The target was coenzyme PQQ synthesis protein D (PqqD) from Planctomycetota, or possibly one domain of it. Its binding site was a surface of beta strands and an adjoining loop, approached by a 91-residue helical minibinder. All structures and outcomes described here were predicted by a model, and none was measured.

Target sequence: MERWVVVGDDAVIEQLSETAWAVFNNNYWDSAVLGPIDMAVYNLLRQNVVPLSTTSLVESLVSDADADQRDSLSDYCVECLRQMETLGLVYAVDRERA

Starting binder sequence: MSIEKLKELIDELYEELNGEDVDYEEVFREFREYFEDVADEEEGEKLVRLFDRIVSNKKDKNSKKFLRKMLRMFRKVLDELLKILEEEEEQ

This is the structural model for those sequences.
């Protein structure tokens, strides 16, 4: 139901290792280190013109080999989005007016 | 130097900011130089790049307030990085 959007161009992102990305938000002066799933979600949102739902994000992340893990990935994706929202990296767009 | 040692140096520098007669320009330069001594040269370069990208957008980079925020931010980044590296070793 909710759709997600990246907050502007205020984030500085630097890959520190194969599995770790440092992210800094200029507006909130806050930082975190994100893992590969977080970065995949974030990049999918950055690359798309329109807001994306968790269903669309999960479908983009799931391969045929991973179909059995769809529900778990969906829950994890929601958790990633909430964590990134707390850091000010993304925000939810409900079809307006929650 | 290791990431653990780097974090210790950052904590020491944070305490120095609370002292008297602090030369903030010297603290700023010292802070940046720590990353050049990181044992893994590639990690050091990435941390310097992160530092420089954050600083490039700021005009008051030699203030106590700015330095405290930078030190706190990097301490958090290093803590989280260490946790990720430790989890990878356990697997």

The target's strands presented the nonpolar V12, L16, A20, A22, F24, W29 and V33 alongside the acidic E14 and D30, with N26 in the loop. The binder's third helix lay along E14 and L16, and its fourth ran from W29 to V33. Every mutant was compared with the parent sequence, meaning the best design up to that point.

The first mutant changed L to M at position 50, E to R at 80 and E to K at 88, and came out behind in the prediction. Binder L50 had packed against target E14, E80 had hydrogen-bonded to the backbone of target V33, and E88 to target T19. The mutant could not be placed reliably on the target. The two charge reversals may have disrupted those bonds, but no substitution was tested alone.

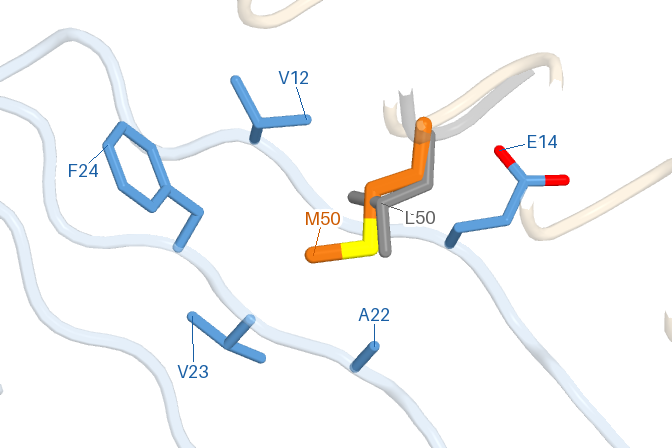
L to M at binder position 50 near target E14 and F24, with the old side chain gray, the new one orange and target residues blue. The close-ups each come from a single predicted structure, whose polar contacts are dashed; the text follows the consensus of the predictions, so the two can differ.

Changing L to I at position 47 and E to D at both 80 and 88 also came out behind. Binder L47 had rested on target L16, and the mutant's binding position was uncertain. Aspartate keeps the charge but is one carbon shorter, so it may have fallen short of target V33 and T19.

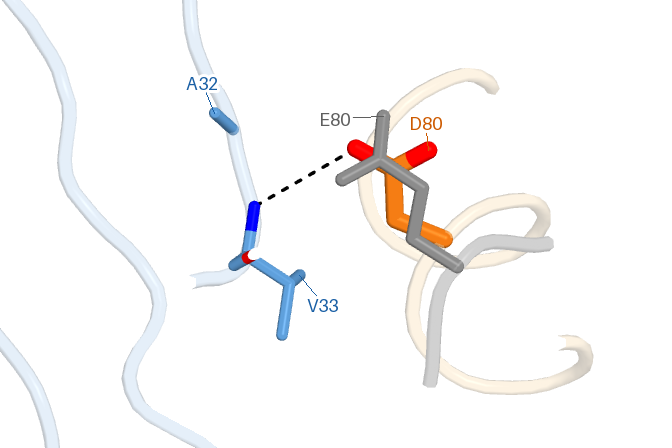
E to D at binder position 80, beside target A32 and V33.

With M to F at position 70, the prediction put the mutant behind. The methionine had packed against target W29, and no dependable complex emerged with phenylalanine. A flexible chain may have fitted beside the tryptophan more easily than a rigid ring.

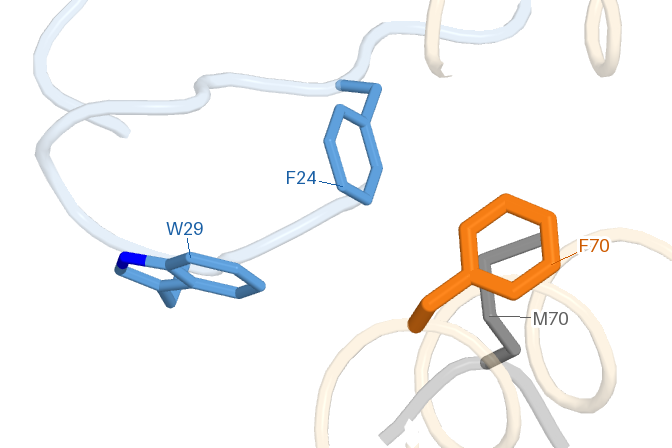
M to F at binder position 70, with target F24 and W29.

K to W at position 46 came out behind as well. The lysine had lain against target L16, whereas the mutant had no well-defined placement. Tryptophan offers more nonpolar surface, but this spot near the acidic target E14 may have preferred a slender, positive side chain.

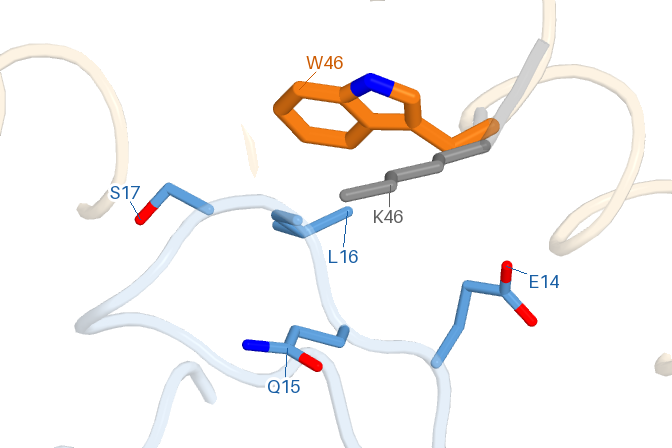
K to W at binder position 46, alongside target E14 to S17.

N to S at position 57 came out about level with the parent sequence and was not kept. The asparagine had only grazed target N26, while serine hydrogen-bonded to it. Binder I84 also reached target A20, but K76 and E80 lost packing on target S31 and A32, which may have offset the gains.

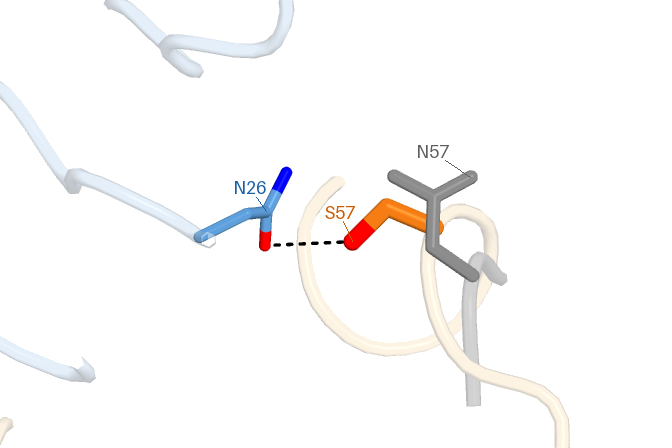
N to S at binder position 57, next to target N26.

Pairing K to V at position 46 with L to I at 47 left the mutant behind in the prediction. Both original residues had packed on target L16, and the model could not settle on a complex without them. Valine and isoleucine branch close to the backbone, which suits helices less well and may have spoiled that fit.

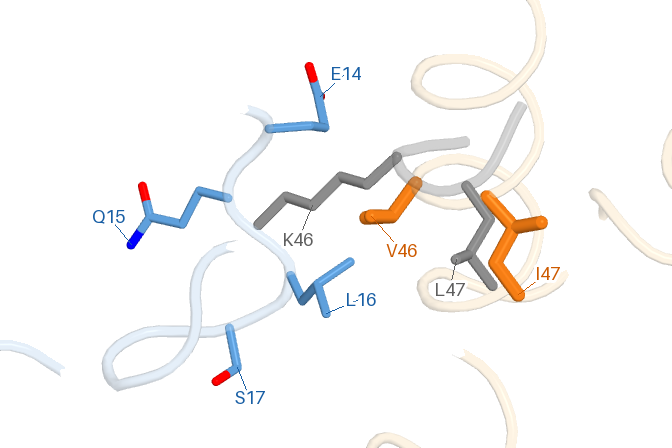
K to V at binder position 46 and L to I at 47, facing target E14 to S17.

R to E at position 49 with L to F at 81 came out ahead and became the parent sequence. Binder L81 had scarcely reached the target, whereas the larger F81 packed against target L16, S17 and A20. Binder L50 and F74 also gained contact with target F24, and M73 with D30. Position 49, however, traded a salt bridge to target E14 for two negative charges close together. Better packing plausibly outweighed that repulsion, although the substitutions were not separated.

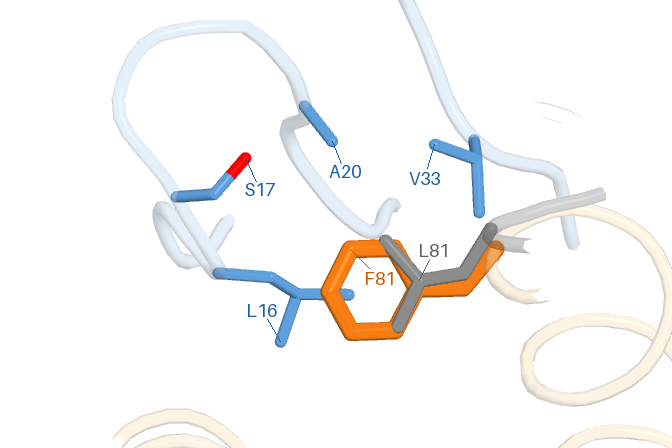
L to F at binder position 81, among target L16, S17, A20 and V33.

A mutant with L to W at position 47, R to V at 53 and F to L at 74 came out far behind, with no trustworthy placement. Binder R53 had packed on target V12, hydrogen-bonded to the I13 backbone and formed a salt bridge with E14. A valine side chain can make neither polar interaction. The other substitutions changed the bulk facing target L16 and F24, so the cause may have been shared.

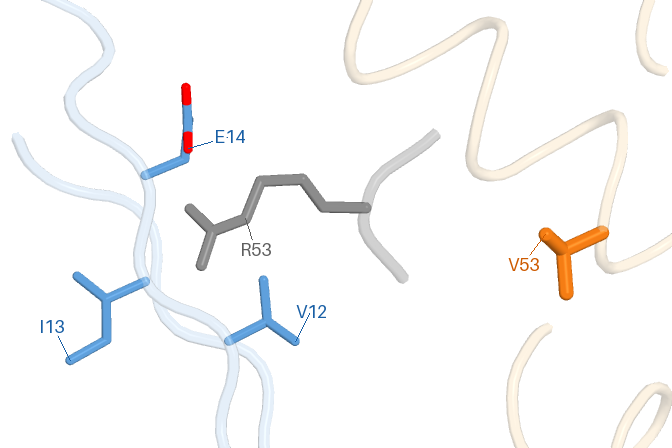
R to V at binder position 53, overlaid on the earlier design's pose, with target V12, I13 and E14.

The prediction placed K to P at position 58 far behind. In this parent sequence the lysine had packed against target N26, and the mutant's docking was unresolved. Proline lacks a backbone amide hydrogen and probably distorted the third helix.

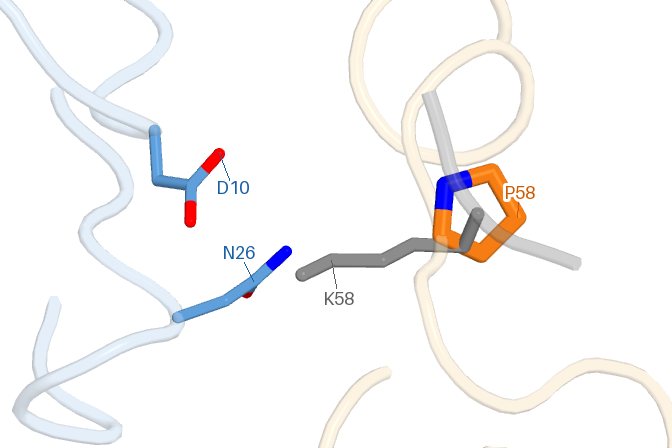
K to P at binder position 58, superimposed on the earlier design's pose, with target D10 and N26.

Together, K to N at position 58, K to R at 65 and M to F at 73 came out ahead, and all were carried forward. Binder N58 kept the packing on target N26 and added hydrogen bonds to N26 and W29. R65 lay against target W29, where the lysine had made no lasting contact. M73 had touched target F24, W29, D30 and S31, with a backbone hydrogen bond to S31, while F73 covered A22, V23, F24 and S31.

The binder also shifted. Its F66 and M70 took over from L50 and F74 against target F24, V77 reached target L16, and K76 lost packing on target S31. An amide suits a polar loop, arginine can stack on tryptophan, and phenylalanine can cover a nonpolar strand surface, so any of the three may have helped.

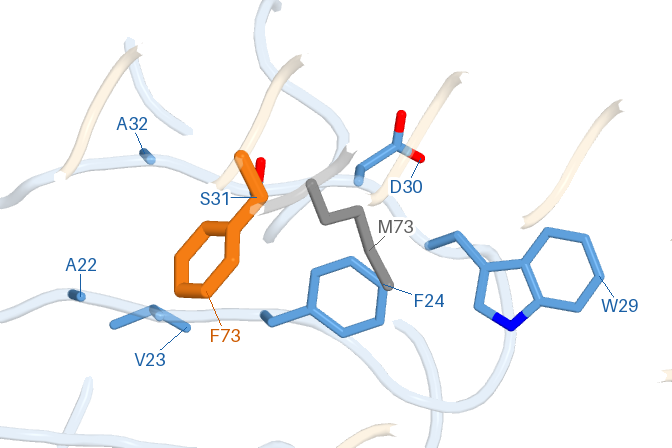
M to F at binder position 73, with target A22 to F24 and W29 to A32.

R to I at position 53 combined with I to L at 54 came out far behind in the prediction. Binder L54 still packed on target V12 and F24, and I53 still touched V12. What disappeared were the hydrogen bond to target I13 and the salt bridge to E14, suggesting that nonpolar contact could not replace the arginine's charged tip.

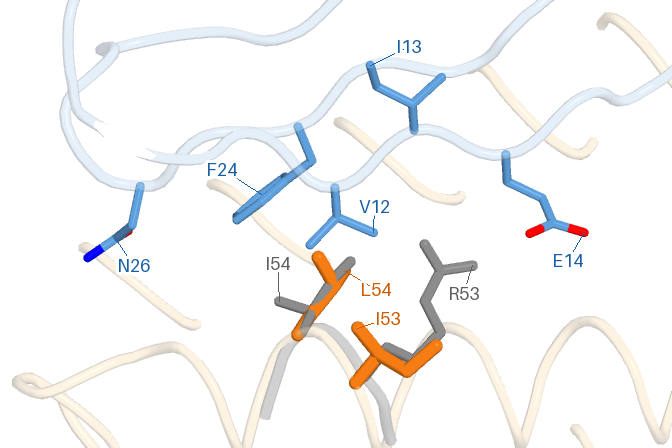
R to I at binder position 53 and I to L at 54, near target V12, I13, E14 and F24.

N to F at position 62 came out ahead and joined the parent sequence. Neither residue at this binder loop position touched the target consistently. Neighboring K61 gained packing on target W29, while I54 lost target V12, and F66 and M70 lost target F24. These contacts did not clearly explain the gain, though the loop may have changed shape.

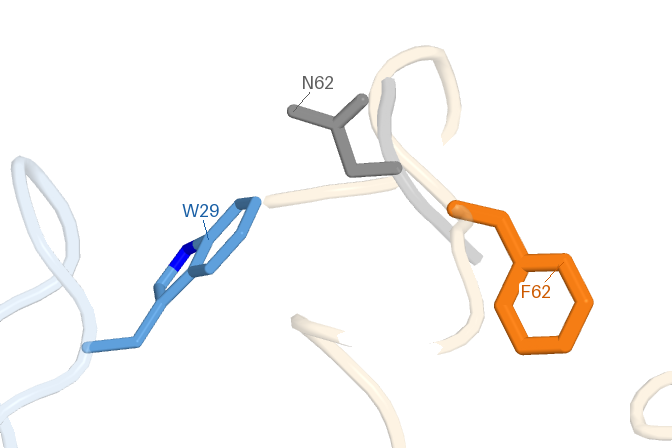
N to F at binder position 62, shown with target W29.

Substituting K to R at position 46, R to N at 53 and F to I at 73 put the mutant far behind, without a credible complex. Binder K46 had by then been hydrogen-bonding to the backbone of target Q15, R53 pairing with target E14, and F73 covering target A22, F24 and S31. Losing both the salt bridge and the broad ring may have been too much.

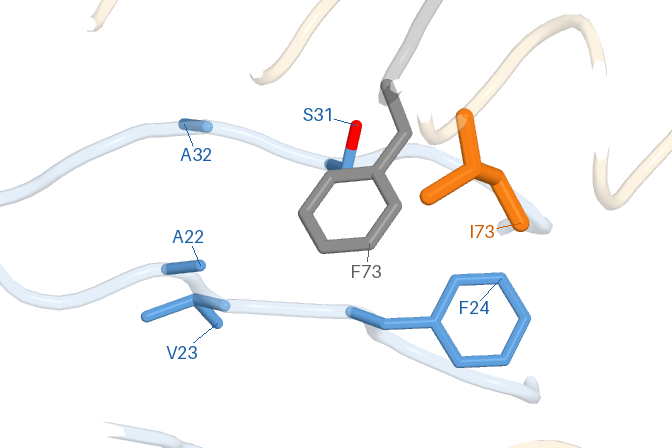
F to I at binder position 73, facing target A22, F24 and S31.

M to I at position 70, F to W at 73 and I to T at 84 likewise came out far behind, and the placement was uncertain. Binder M70 had only brushed target F24, while I84 had packed on target S17. Tryptophan may have overfilled the space that phenylalanine occupied, but the other substitutions could also have been responsible.

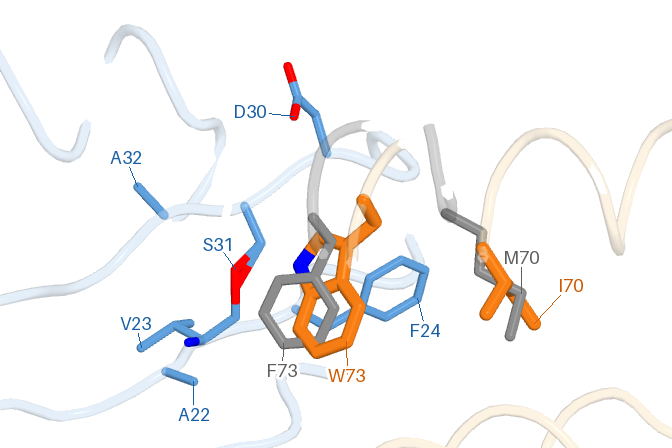
M to I at binder position 70 and F to W at 73, near target A22, F24 and S31.

For K to E at position 46, the mutant came out behind in the prediction. The hydrogen bond to the target Q15 backbone vanished, and the new negative charge sat near target E14. Binder E49 no longer crowded E14, F66 regained target F24 and K76 added a hydrogen bond to target S31, while E80 lost packing on target V33. Those gains apparently did not make up for the lysine.

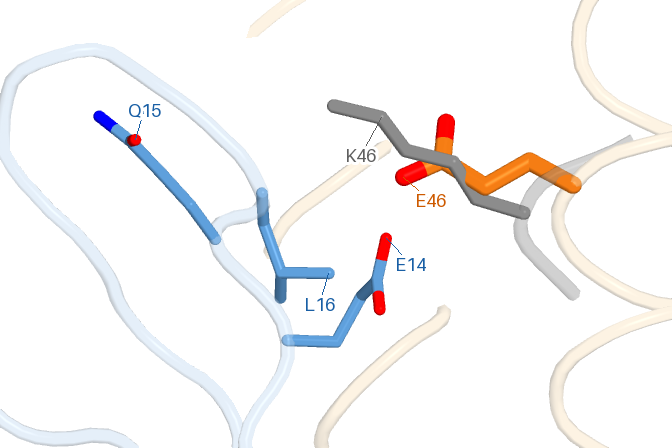
K to E at binder position 46, beside target E14, Q15 and L16.

K to H at position 46, S to N at 63 and R to V at 65 also came out behind. Binder H46 only skimmed target E14 and Q15, without the hydrogen bond. Position 63 remained marginal, and V65 still packed on target W29. Binder I54 recovered target V12, and F66 and M70 recovered F24. The lost lysine bond was again a plausible cost, though not an isolated one.

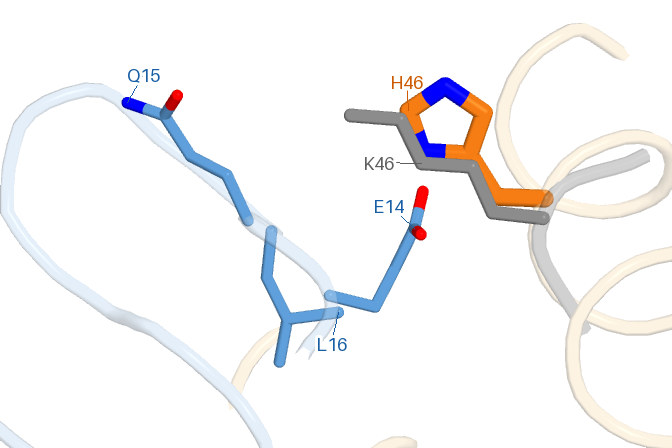
K to H at binder position 46, with target E14, Q15 and L16.

The combination of I to A at position 54, K to L at 76 and F to L at 81 came out behind. Binder A54 still touched target F24. L76 exchanged a hydrogen bond to the target S31 backbone for packing on S31, A32 and V33, and L81 hardly reached target L16. Elsewhere, binder R53 regained its bond to target I13, and N58 and F66 packed on target W29 and F24. However, K46 and N58 lost their bonds to target Q15 and N26, and E80 left target V33. The new packing seemingly did not repay the lost bonds and ring.

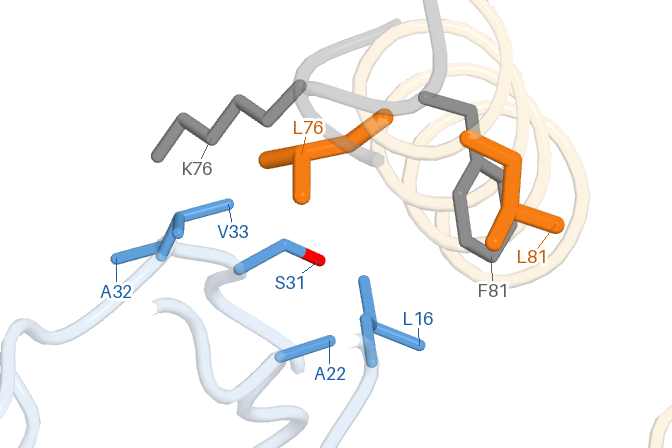
K to L at binder position 76 and F to L at 81, with target L16, S31, A32 and V33.

The best design was the parent sequence established by N to F at position 62, and it also carried E49, N58, R65, F73 and F81. It came out far ahead of the start in the prediction, with a confidently modelled interface.

Final binder sequence: MSIEKLKELIDELYEELNGEDVDYEEVFREFREYFEDVADEEEGEKLVELFDRIVSNNKDKFSKRFLRKMLRFFRKVLDEFLKILEEEEEQ

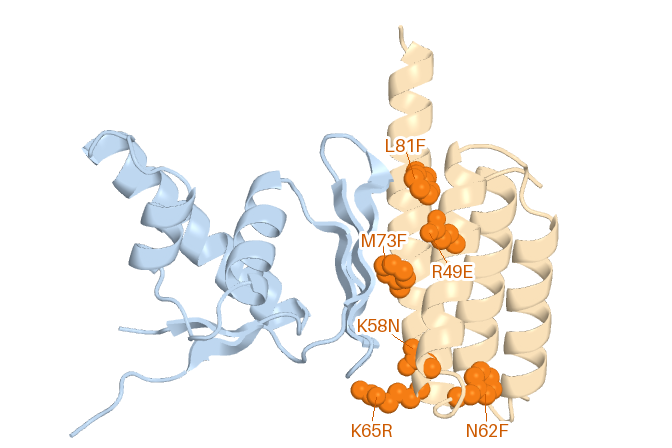
The final complex, with the target pale blue, the binder pale orange and side chains that differ from the start as orange spheres.

Overall, the predictions favored phenylalanine at binder position 73, over target A22 and F24, and at 81, against target L16 beside binder V77 and E80. They favored long, positive side chains around that packing: K46 and K76 for the backbones of target Q15 and S31, and R53 for target E14. At target N26 and W29, the preferred design placed the hydrogen-bonding N58, with K61, R65, F66 and K69 surrounding the tryptophan and K69 also pairing with target D30. F62 helped without steady contact, while E49 may merely have been tolerated.

The predictions disfavored proline at binder position 58, phenylalanine at 70 and every replacement tried for K46. Mutants that altered R53, F73 or E80 also fell behind, though always alongside other substitutions. Above all, the modelled preference was for well-fitted nonpolar packing that left the surrounding hydrogen bonds and the R53 salt bridge intact.